Interface edits in a nanobody designed against UPF0235 protein AEB_P2312

The target is UPF0235 protein AEB_P2312 from Sphingomonadales: MARRRIPMPSAIEIRALADREGRLVLRATPNASADAILLPSQAGGLELLVRTTATAEGGKANEAILRLLAHALGQPVSSIQIVRGETGRTKVVRIGQPRG

The starting binder is a 125-residue nanobody: EVQLVESGGGVVQPGGSLRLSCAASGFTFGKYVMYWYRQAAGIERELIAAINQYGNEAYVDSVKGRFTISRDNSENTMYLQMNSLRAEDTGLYYCARRTGNRGRPSPSFESYFSWGQGTLVTVSS

This is the structural model for those sequences.
Amino acid sequence: MARRRIPMPSAIEIRALADREGRLVLRATPNASADAILLPSQAGGLELLVRTTATAEGGKANEAILRLLAHALGQPVSSIQIVRGETGRTKVVRIGQPRG
Amino acid sequence: EVQLVESGGGVVQPGGSLRLSCAASGFTFGKYVMYWYRQAAGIERELIAAINQYGNEAYVDSVKGRFTISRDNSENTMYLQMNSLRAEDTGLYYCARRTGNRGRPSPSFESYFSWGQGTLVTVSS
């Protein structure tokens, strides 16, 4: 679902970065000037870039990241869980298993 | 230089099938997520399917169960098998590879990708 100004990646573009178990690697940037999801900076990369205005403190960035990702995927936030890297900038999230 | 060449488009009746191919050259094909987009008249290009380096497939809801994306890395070719075609599937079909954006938004969507010339699919009775 593209937007006219600065398009957010579609859910399909994001899901294409996940492995066969529905795990997605992301690189988080807290304290950003705006929320954004960007496809990987390297053309062959698989790390989704996620920027949030939320601070890195007290899990706030994690909550914002999950909410932003849930919106982009059209999934409930409860269906997405950080499975690795809760305290680091590189995180692995499980985005659910729509099929297979 | 990156080159993507689509083929396999044509005119079919509703309910029919087509198989599209995307021949790629100028890059290490097996290292890239590959995409199929389509464009109906008067509409922005729409992503319909993607396949990553591991062979994981993703589809928009409107084509799930009818379209199958696949790749053959030994032949540098991606495919789109389209079954149960409908009039709303009519459009120009593009394969695409990302060009890299260094983590910054681009002024235009199209600049994120390298594109082929497209292959026309027409579904009409």
């Amino acid at each position: 679902m593209a937007r006219r100004r600065i398009p957010m990646p579609s859910a399909i573009e994001i899901r294409a970065l996940a492995d066969r178990e529905g795990r997605l690697v992301l690189r988080a940037t807290p304290n950003a000037s705006a929320d954004a999801i960007l496809l990987p900076s390297q053309a062959g990369g698989l790390e989704l870039l996620v920027r949030t205005t939320a601070t890195a403190e007290g899990g706030k960035a994690n909550e914002a990241i999950l909410r932003l990702l849930a919106h982009a995927l059209g999934q409930p936030v409860s269906s997405i869980q950080i499975v690795r890297g809760e305290t680091g900038r590189t995180k692995v999230v499980r985005i659910g298993q729509p099929r297979g | 230089e990156v080159q993507l060449v689509e083929s396999g488009g044509g005119v079919v009746q509703p309910g029919g099938s087509l198989r599209l191919s995307c021949a790629a050259s100028g890059f290490t094909f097996g290292k890239y997520v590959m995409y199929w987009y389509r464009q109906a008249a008067g509409i922005e290009r729409e992503l319909i399917a993607a396949i990553n380096q591991y062979g994981n497939e993703a589809y928009v809801d409107s084509v799930k169960g009818r379209f199958t994306i696949s790749r053959d890395n030994s032949e540098n070719t991606m495919y789109l098998q389209m079954n149960s075609l409908r009039a709303e599937d009519t459009g120009l079909y593009y394969c695409a590879r990302r060009t890299g954006n260094r983590g910054r938004p681009s002024p235009s969507f199209e600049s994120y990708f390298s594109w082929g010339q497209g292959t026309l699919v027409t579904v009409s009775s």

The site comprises a target helix bearing I12, E13 and A16, the loop after it (A18 to R20), a second loop from L39 to L46, and P7 near the N-terminus. The binder's CDR2 meets the helix and both loops, while CDR3 reaches P7 and the second loop. Numbering is sequential along each chain and follows no antibody scheme.

All complexes are modeled, and all binding outcomes are predictions drawn from them. Each variant is compared with its parent, the best design so far, and replaces it only if predicted to be better.

Consider G103K in CDR3, which is predicted to worsen binding. The glycine only grazes target L38, and with lysine the binder cannot be placed reliably, so contacts do not explain the loss.

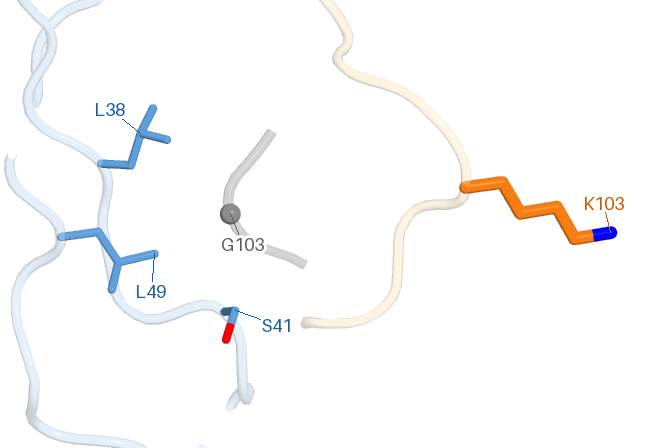
G103K is laid onto the parent's pose near target L38, S41 and L49, with the old side chain gray, the new one orange and target residues blue. Dashes in these pictures mark polar contacts in a single prediction; a bond that most other predictions lack is treated as absent in the text.

The R102G variant outperforms the parent in predicted binding and is carried forward. The arginine brushes target S41, whereas the glycine lies lightly against L39, P40 and S41, and binder R98 loses its hydrogen bond to the P40 backbone. Removing a bulky side chain may let CDR3 settle along this loop.

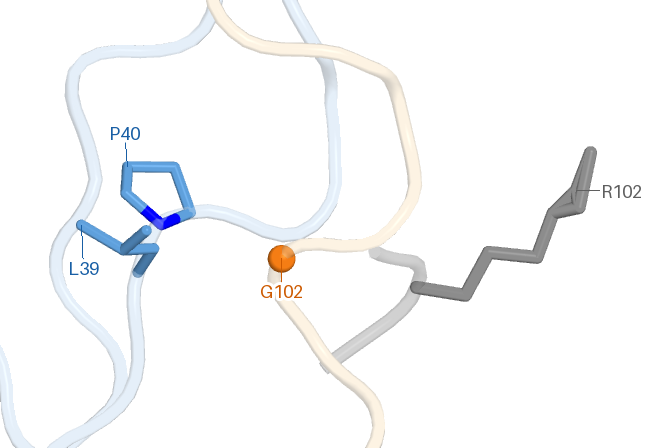
R102G is shown near target L39 and P40, with the old binder laid onto the new pose.

Compared with the parent, the binder carrying P105V shows essentially no change in predicted affinity. This CDR3 position trades a faint contact with target R5 for one with P7, and proline stays.

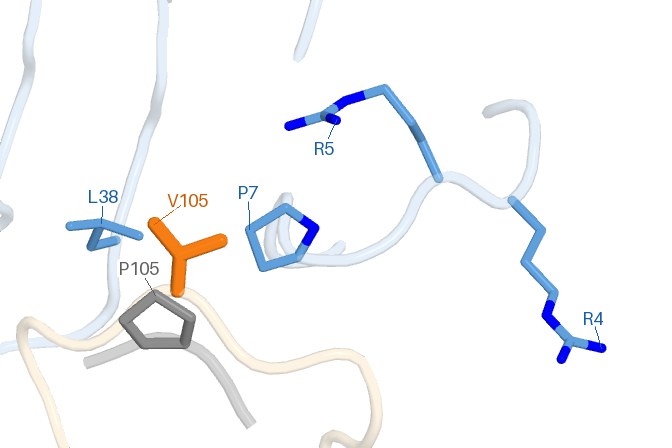
P105V is shown with target R4, R5, P7 and L38.

Introduced into CDR2, G55D is a predicted improvement for binding and joins the parent. Both residues make only marginal contact with target R20, and binder A58 loses its packing against I12. Attraction between the aspartate and R20 is plausible, although no salt bridge appears.

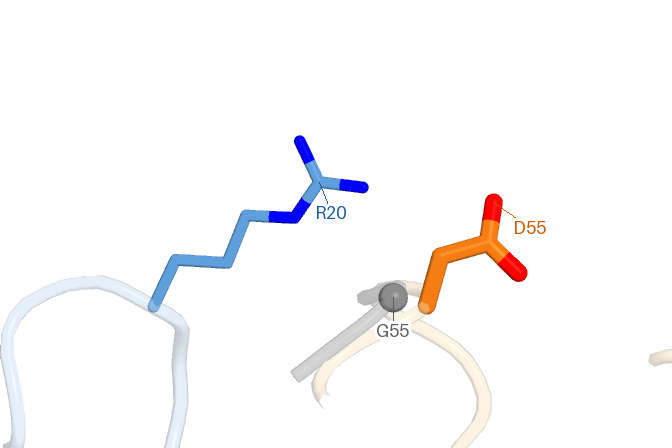
G55D is shown beside target R20.

Given P105V, the new parent's predicted binding stays level. Valine rests more firmly against target I6 than proline does, but without evident benefit, and it is not kept.

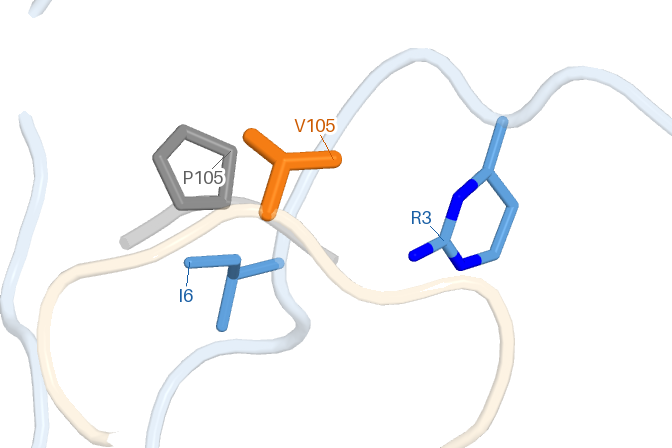
P105V is shown with target R3 and I6.

Carrying R104V, the binder is about unchanged in predicted binding. Neither side chain at this CDR3 position holds a lasting target contact, which may explain why the charge is dispensable. The parent stands.

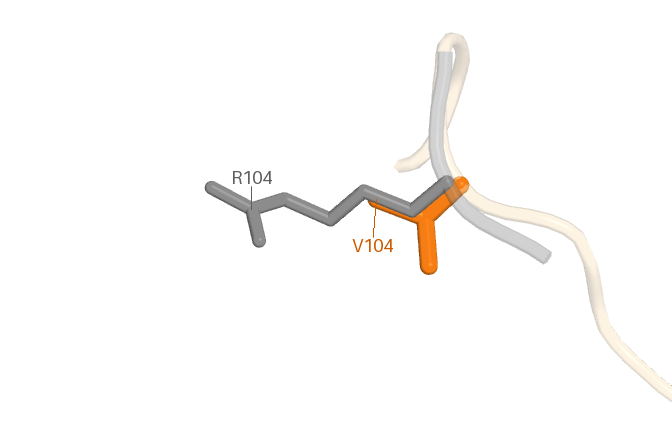
R104V is shown with no target residue close enough to draw.

Consider Y32Q/A58M, which is expected to worsen binding. In CDR1, Y32 lies against target A43 and G44, which glutamine hardly reaches. In CDR2, methionine extends the contact of position 58 from target A16 to I12 and R15. Binder V33 gains contact with A16, but Q53 loses its hydrogen bond to the G44 backbone, and N56 loses those to the R15 and A18 backbones. These losses may outweigh the added packing, though neither edit can be blamed alone.

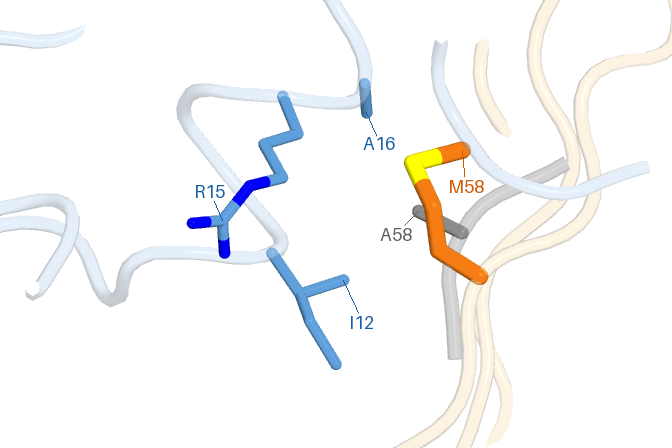
A58M is shown with target I12, R15 and A16.

The P105N variant falls far below the parent in modeled binding. A light contact with target I6 shifts to R5, binder R98 loses hydrogen bonds to the Q42 and G45 backbones, and binder F109 leaves target P7. Since valine is tolerated, a nonpolar residue here may help keep CDR3 seated.

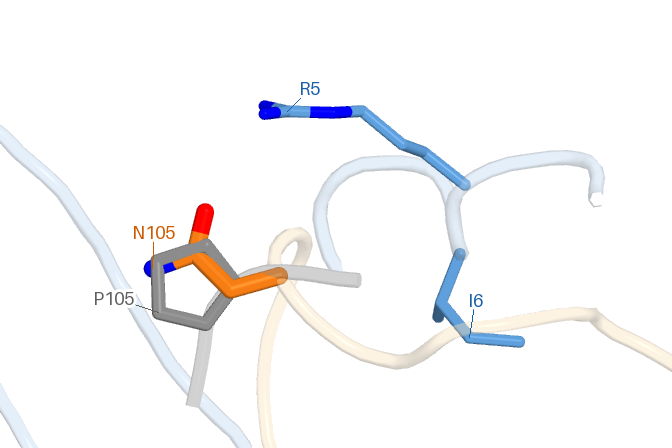
P105N is shown with target R5 and I6.

Compared with the parent, the binder carrying G103N shows a loss of predicted affinity. In this parent, G103 forms a backbone-to-backbone hydrogen bond with target L39, which asparagine replaces with packing against S41 and L49. Together with the lysine result, this suggests that a side chain here hinders the close approach of the two backbones.

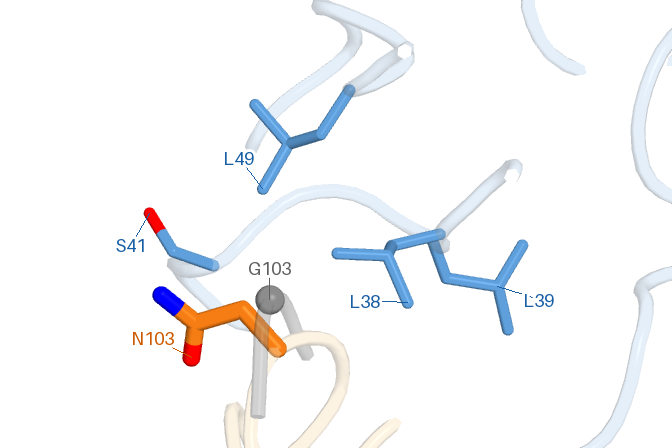
G103N is shown with target L38, L39, S41 and L49.

Introduced into CDR2, Q53V is a large setback for predicted binding. Glutamine hydrogen-bonds to the backbone of target G44 and leans on L46, whereas the variant yields no dependable model of the complex. Valine is shorter and cannot make that bond, which is a likely cause.

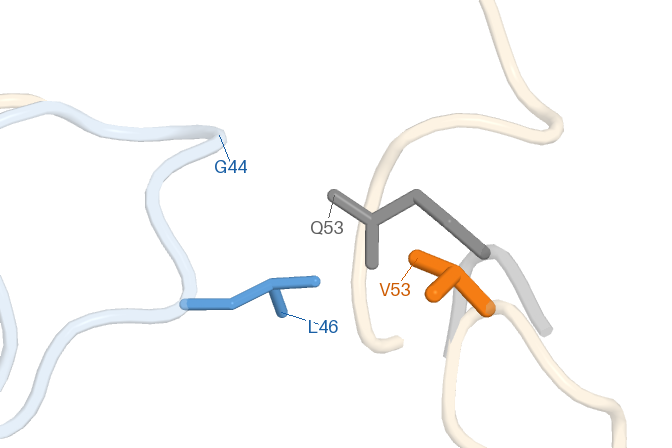
Q53V is shown with target G44 and L46.

Given N52I, predicted binding drops sharply. This CDR2 asparagine hydrogen-bonds to the backbone of target A16 and A18, where the helix ends. The variant's placement is uncertain, but a hydrocarbon side chain would presumably leave those polar groups without a partner.

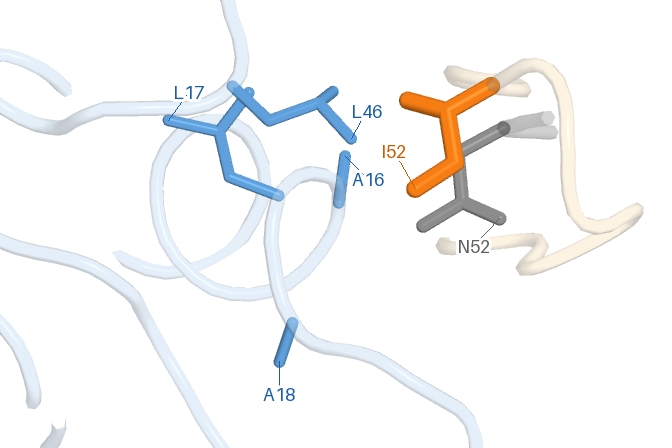
N52I is shown with target A16, L17, A18 and L46.

Carrying Y35H in CDR1, the binder is impaired in predicted binding relative to the parent. Neither residue contacts the target consistently, so the contacts leave this result unexplained.

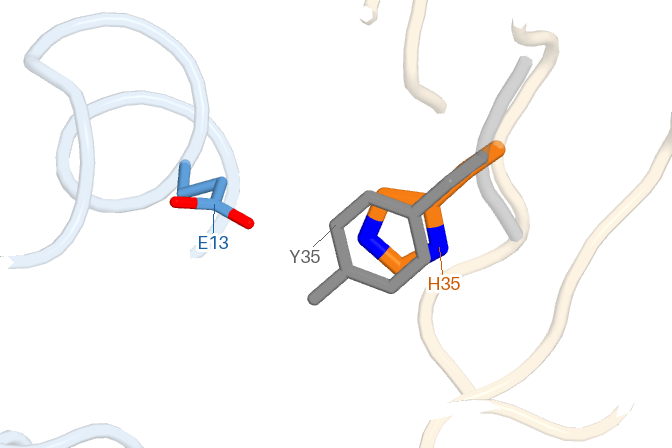
Y35H is shown with target E13.

Consider N56D in CDR2, which is computed to worsen binding. Asparagine hydrogen-bonds to the backbone of target R15 and A18 and lies against R20. Aspartate instead forms salt bridges with R20 and R99, while binder A58 loses contact with A16. A carboxylate cannot donate hydrogen bonds, and the new charge pairs apparently do not compensate.

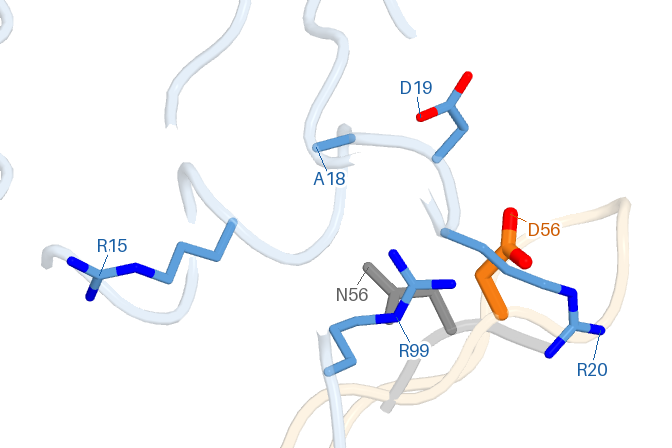
N56D is shown with target R15, A18, D19, R20 and R99.

The Y35Q/R98K variant greatly underperforms the parent in predicted binding. Binder Y35 has no stable target contact, but R98 in CDR3 lies along target L39, P40 and A43 and hydrogen-bonds to the backbone of Q42, A43 and G45. The variant has no reliable bound position. Lysine probably cannot reproduce the branched hydrogen bonding of arginine, but Y35Q may also contribute, given the histidine result.

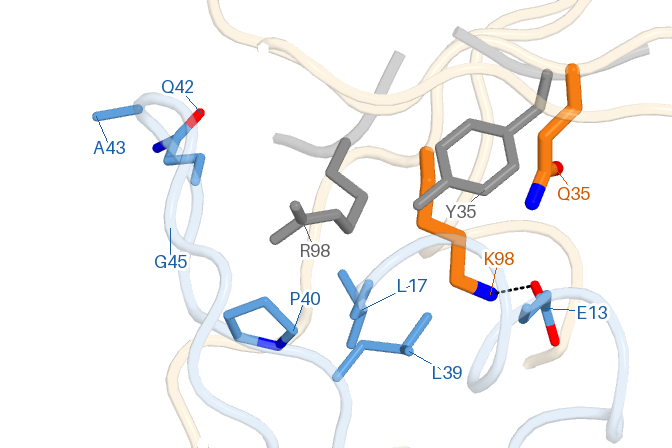
Y35Q/R98K is shown with target E13, L17, L39, P40, Q42, A43 and G45.

Compared with the parent, the binder carrying A58V/Y59W shows a gain in predicted affinity, and both CDR2 edits are carried forward. Alanine meets only target A16, whereas valine covers I12, R15 and A16, a helix face that offers nonpolar surface. Position 59 skims I12 before and after, and binder V60 loses its I12 contact. The contacts point to valine, though this variant does not separate the edits.

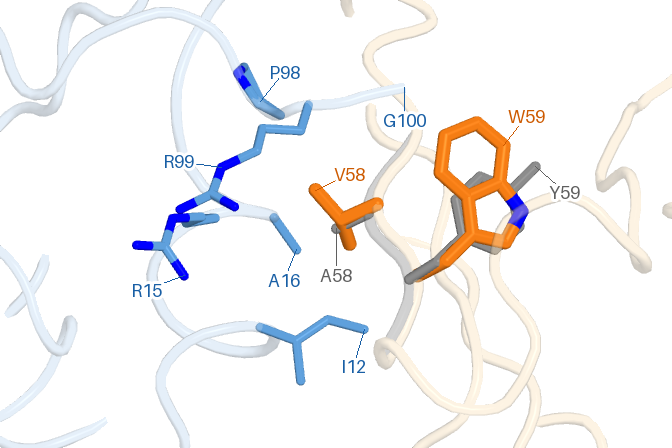
A58V/Y59W is shown with target I12, R15, A16, P98, R99 and G100.

Introduced into this parent, the reversion W59Y is neutral for predicted binding. Either ring only skims target I12, and the backbone hydrogen bond between binder G103 and target L39 disappears without clear cost. The preceding gain therefore appears to come mainly from A58V. The parent keeps W59.

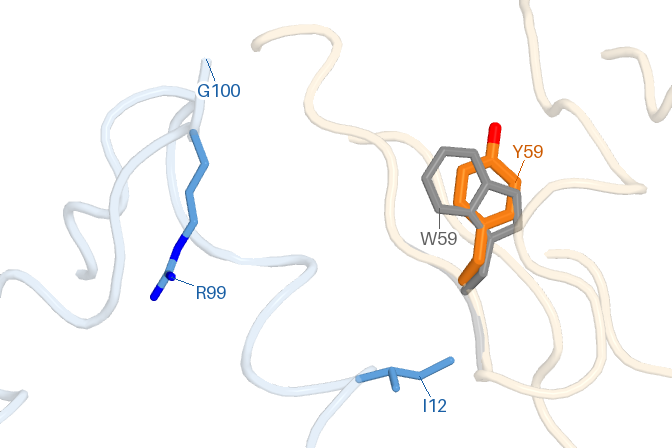
W59Y is shown with target I12, R99 and G100.

Given P105V, this parent's predicted binding stays level. Proline and valine now both rest against target I6, consistent with either small nonpolar residue serving, and proline is retained.

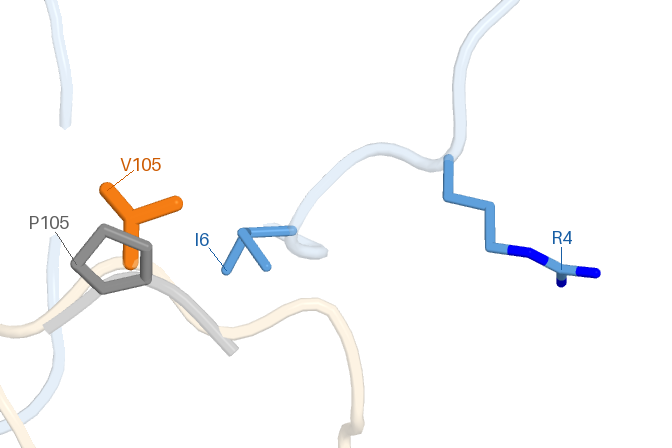
P105V is shown with target R4 and I6.

The best design carries G55D/A58V/Y59W/R102G. It is predicted to bind far better than the starting nanobody, with moderate confidence in the modeled interface.

Its sequence is: EVQLVESGGGVVQPGGSLRLSCAASGFTFGKYVMYWYRQAAGIERELIAAINQYDNEVWVDSVKGRFTISRDNSENTMYLQMNSLRAEDTGLYYCARRTGNGGRPSPSFESYFSWGQGTLVTVSS

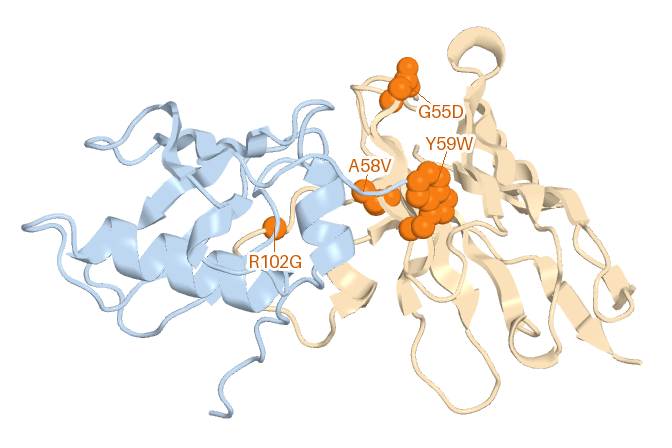
The final complex is shown with the target pale blue, the binder pale orange and the side chains that differ from the start as orange spheres.

The predictions favor a binder that hydrogen-bonds to this target's exposed backbone. Binder N52 and N56 supply amides at the end of the helix, while Q53 and R98 reach the loop from target Q42 to G45. Nonpolar contacts surround these bonds: binder V58 and L47 cover the helix, Y32 covers target A43 and G44, and F109, Y112 and F113 gather around target L39, the first two also meeting P7. The models also prefer aspartate at binder position 55, valine at 58, glycine at 102 and 103, and proline or valine at 105. Positions 59 and 104 tolerate the alternatives tried.

The predictions disfavor hydrophobic replacements for N52 or Q53, an acid at 56, added side chains at 103, asparagine at 105 and histidine at 35. Replacing Y32 or R98 also looks costly, although that evidence comes only from paired edits. In these models, extra packing or new salt bridges do not make up for losing CDR2's hydrogen bonds to the target backbone.